The target was a K Homology domain-containing protein from Emiliania huxleyi, and the sequence used may represent a single domain of it.

Target sequence: PRVLKLLFPHNSCGVVMGRGGEFIRQLITATGASVRISQPSEMIVATQERVVTISGNVAAVDAAQDAIFQRM

Starting antibody Fv: VH: EVQLQQSGPELVKPGASVKVSCKASGYTFTDYEYYWVKQSHGKSLEWIGYIIAVRGHTSYNQKFKGKATLTVDKSSSTAFMHLNSLTSEDSAVYYCARRYSGRYSYIDYWGQGTSVTVSS VL: DIVLTQSPASLAVSLGQRATISCKASQSLDDDDDYTLNWYQQKPGQPPKLLIYAASNLASAIPARFSGSGSGTDFTLNIHPVQEEDAATYYCQQLSFDNVTFGGGTKLEIK

Modelled complex:
């Protein structure tokens, strides 16, 4: 098991999630990774970043990270 | 015909547990995600959580973490919600529902609801 | 969490007239977080039924007398002309990846 936390600019999270969260949902289905994204109210104020947490086995987490960065 | 058939009403005592079932028919169960929603008498709807059927991935409303557990049985095309340590505040109608995911996302089909009554 | 505040809590409308229901979000539902705002109708003893999705799109098999509009924090459901079968409670709902909230509901009565 692995947990990866990424910091993304608040204004980029919509691209990562996709319309209605569709990209992230497809990603979970394809890789088996669990993905959570912090709420806008929990944003890191100093940098205006939100936390994306990816967890699962190593292969799942690696695949999910790659897909997210490829989408960016 | 898309259908979500929920298990029947439950009358239970405080401290007990209940498991509500939601059987899907008319489509491929594992292609969808299942939401659970609570509606207390005379009150609005509260989202409990959802489960992505193919992978078993869950997401919970913080209010219901520790109270509700969502599972699926792919072989019977059935989603389940387990509620533990029941109190009178858990008395409500509970709905399962299917999320449509396409160009737009919304909840397109709802089960008929399961009444849970907690009384001493 | 996003709070959705509906107004009015109840209204009574004559047959053939217009019912207007408001839903205000505690923060903007702009596309950058991919929130969607949906509307549901619920009659006593029945589950909710989808009317409008993504603020203004009419759901399948829903009559054209239902319409939705709005963006940002302010959303509106209109029913015109109101018919007998429209007596129900109406809920707005926001939906995102892992955040779902409902408004408090608006009860429509036909007078």

The site comprised helical residues between H10 and T31, the loop from G18 to G21, and the strand from S34 to I37, along with G32, Q39, P40 and R50. Below, H: and L: mark the binder's heavy and light chains, and target residues have no prefix. Numbering is sequential along each chain. All structures and effects on binding were computed, and none was measured.

## Step 1: H:R55S/H:R103I

The double replacement H:R55S/H:R103I ranked worse than the starting design, which remained the parent sequence. It removed positive charges from CDR-H2 and CDR-H3, leaving a small polar side chain and a branched hydrophobic one. Neither design could be placed reliably on the target, so contacts could not explain the decline.

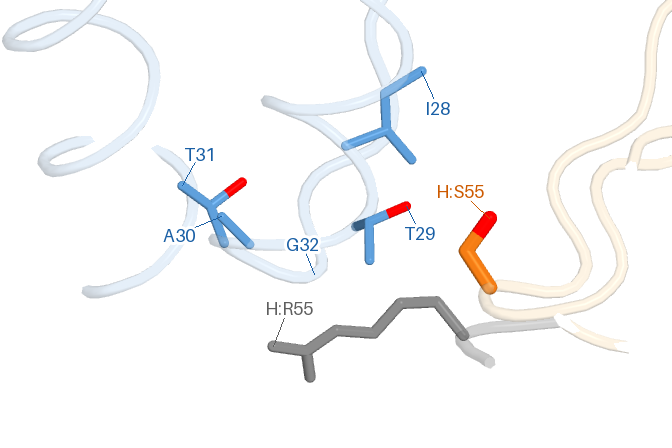
H:R55S near target residues I28 to G32, with the old side chain in gray, the new one in orange and the target's residues in blue. These views use one predicted model apiece and draw its polar contacts as dashes; a bond that most other predictions lack is treated as absent in the text.

## Step 2: H:H57Y/L:D32Y

With H:H57Y/L:D32Y, the modelled interaction got far stronger, and a well-defined binding pose emerged. In CDR-H2, H:Y57 lay against I28, S34 and R36, and hydrogen-bonded to R36 and the V35 backbone. Tyrosine suits such a strand edge, offering a ring to cover side chains and a hydroxyl to reach polar groups. In CDR-L1, L:Y32 only grazed H10. The heavy-chain tyrosine had the richer contacts, but the two effects were not separated. Both replacements entered the parent sequence.

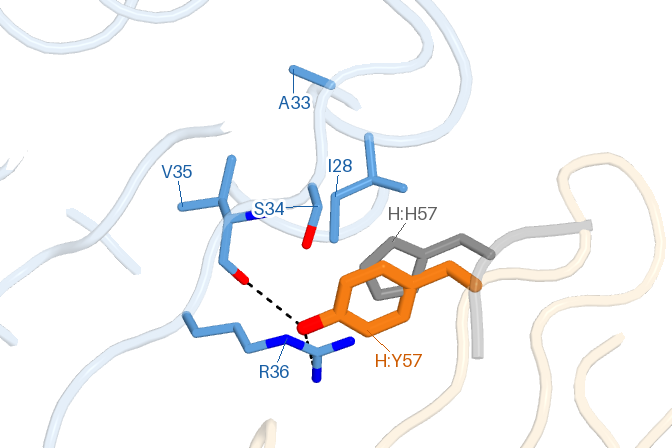
H:H57Y with target residues I28, S34, V35 and R36.

## Step 3: H:Y35V/L:Y32I

H:Y35V/L:Y32I was predicted to weaken binding greatly and was dropped. In the parent sequence, H:Y35 of CDR-H1 hydrogen-bonded to R25, while L:Y32 lightly touched H10. The variant had no reliable pose. Valine is short and lacks a hydroxyl, so losing the R25 bond was a plausible cause, although the light-chain replacement may have contributed.

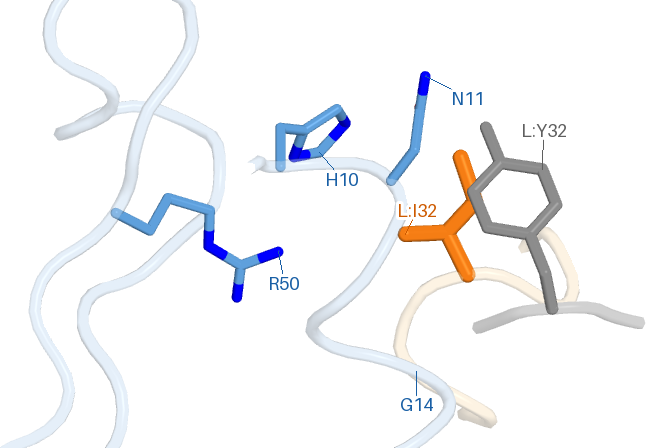
L:Y32I with target residues H10, N11, G14 and R50.

## Step 4: L:D34R/L:F97W

The pair L:D34R/L:F97W ranked far worse and was not kept. L:D34 in CDR-L1 had rested on M17 and G20, with a backbone hydrogen bond to G20. L:F97 in CDR-L3 had covered a largely hydrophobic patch formed by M17, I24, R25 and I28. No dependable pose remained. Arginine reversed the charge beside a basic part of the target, and tryptophan may have crowded the patch, but neither was tested alone.

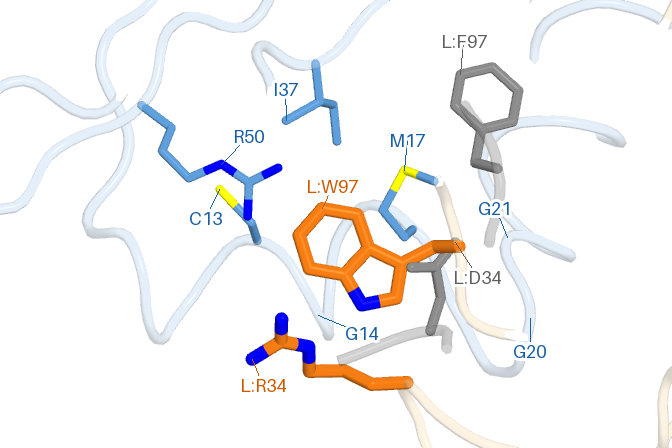
L:D34R/L:F97W with target residues including M17, G20, G21 and I37.

## Step 5: H:R55N

H:R55N made the modelled interaction far weaker, and the parent sequence stayed as it was. This CDR-H2 arginine had lain along T29 and G32 and hydrogen-bonded to the backbone of T29 and A30, where a helix ends. Such helix ends expose carbonyls that suit a long, positively charged donor. Asparagine is shorter and neutral, which may explain why the pose became uncertain.

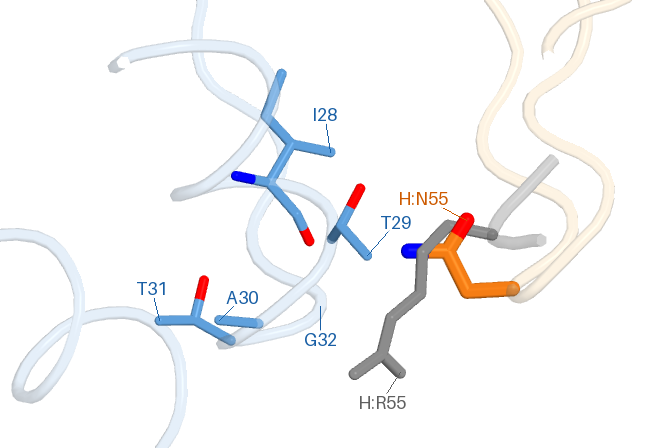
H:R55N with target residues I28 to G32.

## Step 6: H:R55L/H:S105D

A large weakening of binding was predicted for H:R55L/H:S105D, which was discarded. The binder no longer settled into a clear pose. Leucine could offer packing, but its side chain could not reproduce the arginine's bonds to T29 and A30. In CDR-H3, H:S105 had sat against G20, where a charged aspartate might be costly to bury. The share of each replacement was unresolved.

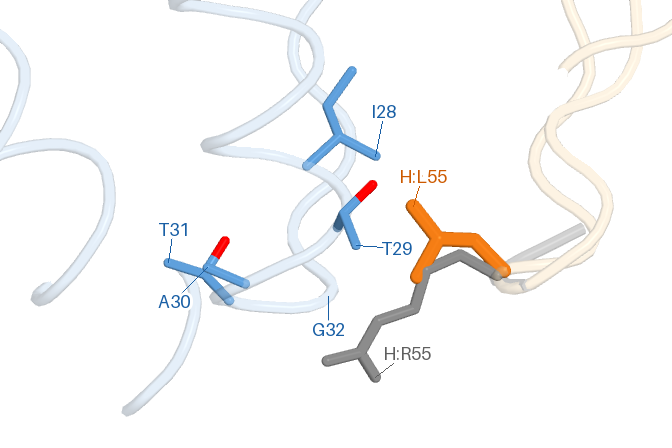
H:R55L, with the variant laid onto the earlier design's pose, beside target residues I28 to G32.

## Step 7: H:Y50E

H:Y50E ranked far worse and was set aside. The CDR-H2 tyrosine had only brushed R25, yet the glutamate variant had no trustworthy pose. That light contact did not explain so large an effect. The ring may have supported neighbouring binder residues in a way that an acidic side chain could not.

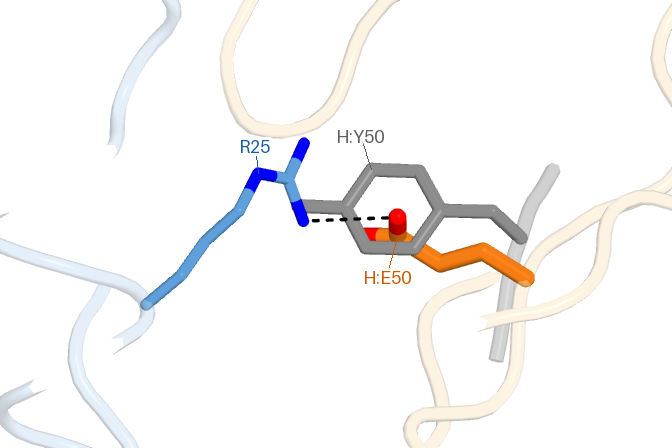
H:Y50E with target residue R25.

## Step 8: H:R55H

The modelled interaction became much weaker with H:R55H, so arginine was retained. Again the variant could not be positioned with confidence. Histidine can donate hydrogen bonds, but it is short and mostly neutral, and was probably a poor substitute at the T29 and A30 carbonyls.

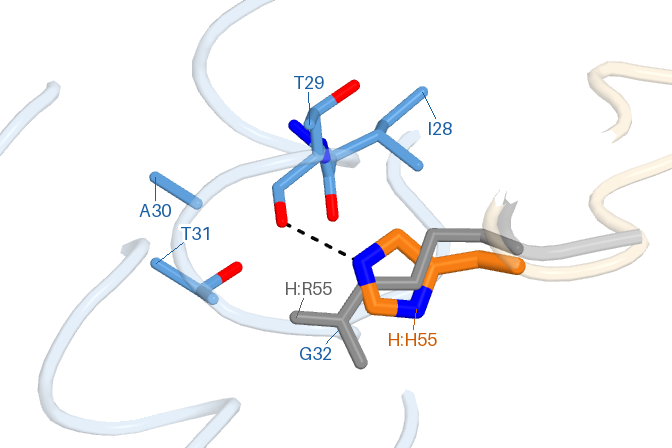
H:R55H with target residues I28 to G32.

## Step 9: L:D98Q

L:D98Q was predicted to strengthen binding and joined the parent sequence. The CDR-L3 aspartate had bonded to Q39 through its own backbone. Glutamine instead leaned on I37 and hydrogen-bonded to that residue's backbone. Its longer, neutral side chain can both donate and accept hydrogen bonds, which probably suited the strand. Elsewhere, L:N99 lost its bond and packing with Q39, and H:R103 came into contact with E22.

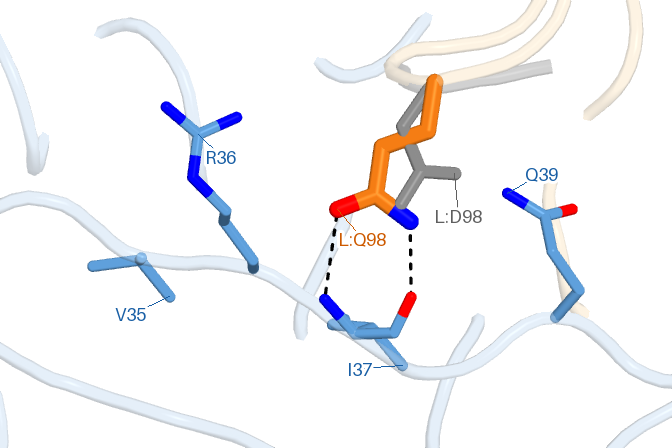
L:D98Q with target residues V35, R36, I37 and Q39.

## Step 10: H:R55N

Repeated on the new parent sequence, H:R55N ranked worse and was not carried forward. This time a pose survived. Asparagine hydrogen-bonded to T29 but lacked the arginine's packing against I28, T29 and G32 and its bonds to the T29 and A30 backbone. H:V54 also lost contact with T29, while H:R103 left E22 and approached the like-charged R19. These changes were consistent with a looser hold on the helix end.

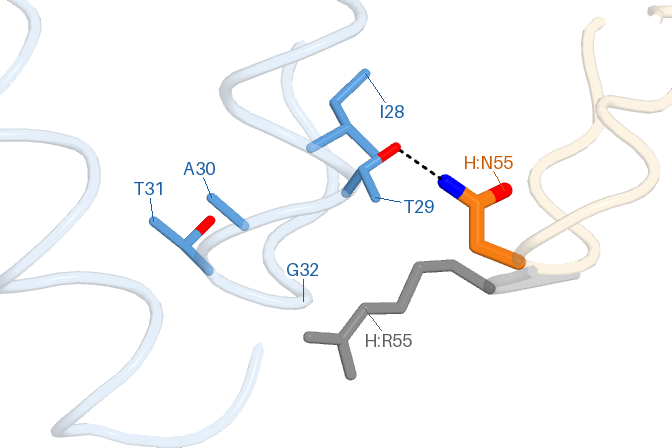
H:R55N beside target residues I28, T29, A30, T31 and G32.

## Step 11: H:R55Y

H:R55Y was predicted to weaken binding sharply, leaving the parent sequence unchanged. Tyrosine preserved the packing against I28, T29 and G32 and the bond to the T29 backbone, but not the bond to A30. H:V54 parted from T29, and H:Y57 lost its bond and packing with R36. Covering the same surface was apparently insufficient, and the rigid ring may have disturbed the rest of CDR-H2.

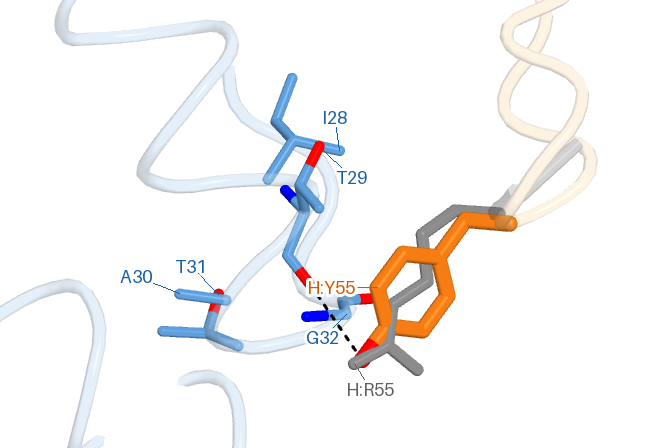
H:R55Y with target residues I28 to G32.

## Step 12: H:T58A

With H:T58A the modelled interaction got weaker, so threonine stayed. The backbone of H:T58 had hydrogen-bonded to R36. Alanine made no lasting target contact, and the neighbouring H:Y57 also let go of R36. Since alanine has the same backbone groups, the threonine side chain probably acted indirectly, by holding this part of CDR-H2 in shape.

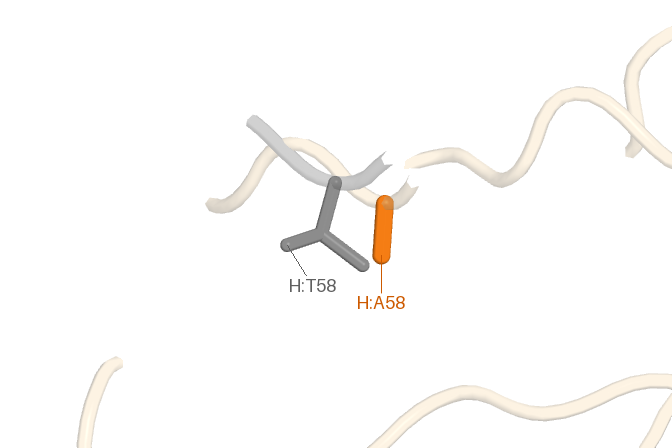
H:T58A, with no target residue close enough to be drawn.

## Step 13: L:F97I

L:F97I ranked worse and was dropped. Isoleucine still touched I24 and R25 but no longer reached M17 or I28. L:D33 gained contact with G14, whereas H:Y57 lost its bonds to V35 and R36 and its packing against R36. Hydrophobic character alone seemed inadequate, and the broad phenyl ring probably spanned the patch better.

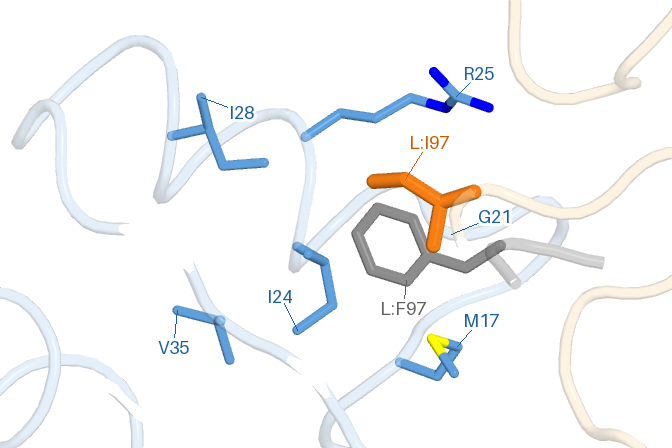
L:F97I with target residues including M17, I24, R25 and I28.

## Step 14: L:Y35L/L:S96P

Weaker binding was predicted for L:Y35L/L:S96P, and neither replacement was kept. In CDR-L1, leucine lost the tyrosine's glancing contact with P40. In CDR-L3, proline skimmed R25 much as serine had. H:R103 also moved off E22. These small changes did not clearly explain the result, though proline may have constrained the loop next to L:F97.

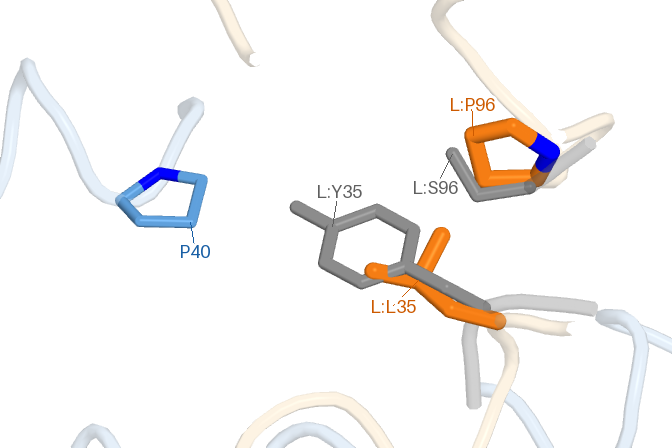
L:Y35L/L:S96P with target residue P40.

## Step 15: H:G102T

H:G102T ranked better and was carried forward. Glycine at this CDR-H3 position had made no persistent target contact. Threonine rested against Q26 and T29, and its backbone hydrogen-bonded to Q26. Nearby, H:Y104 gained packing against G20 and a bond from its backbone to E22, while H:R103 lost contact with E22. The small branched side chain probably filled space along the helix and may have steadied the loop.

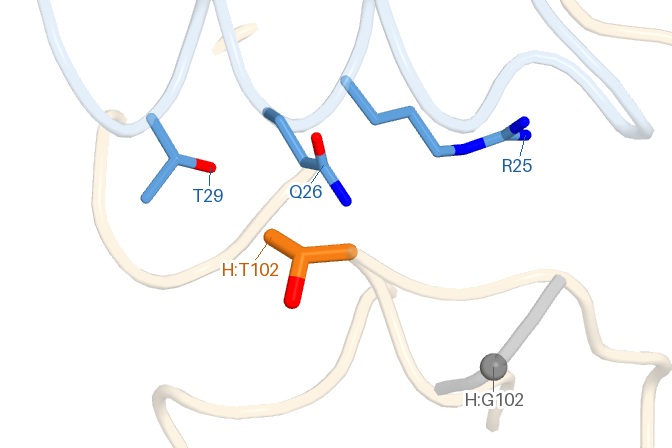
H:G102T, with the old binder laid onto the new pose, beside target residues R25, Q26 and T29.

## The resulting design

The best design carried H:H57Y/H:G102T/L:D32Y/L:D98Q. It ranked far better than the start, and its interface was predicted with confidence.

Final sequence: VH: EVQLQQSGPELVKPGASVKVSCKASGYTFTDYEYYWVKQSHGKSLEWIGYIIAVRGYTSYNQKFKGKATLTVDKSSSTAFMHLNSLTSEDSAVYYCARRYSTRYSYIDYWGQGTSVTVSS VL: DIVLTQSPASLAVSLGQRATISCKASQSLDDYDDYTLNWYQQKPGQPPKLLIYAASNLASAIPARFSGSGSGTDFTLNIHPVQEEDAATYYCQQLSFQNVTFGGGTKLEIK

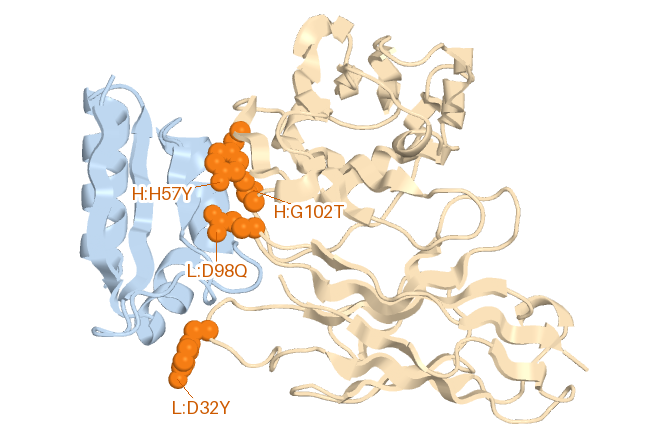
The whole final complex, with the target in pale blue, the binder in pale orange and the side chains that differ from the start as orange spheres.

## What the predictions favored

The predictions favored a long, cationic donor at the helix end, supplied by H:R55. Asparagine, histidine and tyrosine each ranked worse there, as did the pairs containing serine or leucine. Along the strand, they favored an aromatic ring with a hydroxyl at H:Y57, threonine at H:T58 and a neutral amide at L:Q98. The helix face suited a phenyl ring at L:F97 and a small branched residue at H:T102.

Polar contacts surrounded this core in the final model. R25 formed a salt bridge with H:E33 and a hydrogen bond with H:Y35, and R50 paired with L:D33, although neither acid was varied. L:D34, H:R99 and H:Y104 engaged the loop around G20, while L:Y32 lay against H10 and N11.

The changes to avoid were shortening H:R55 or giving it a ring, trimming H:T58 or L:F97, and placing an acid at H:Y50. The evidence against H:Y35V, L:D34R, L:F97W, H:S105D and L:S96P was less direct, because each was tested only alongside another replacement.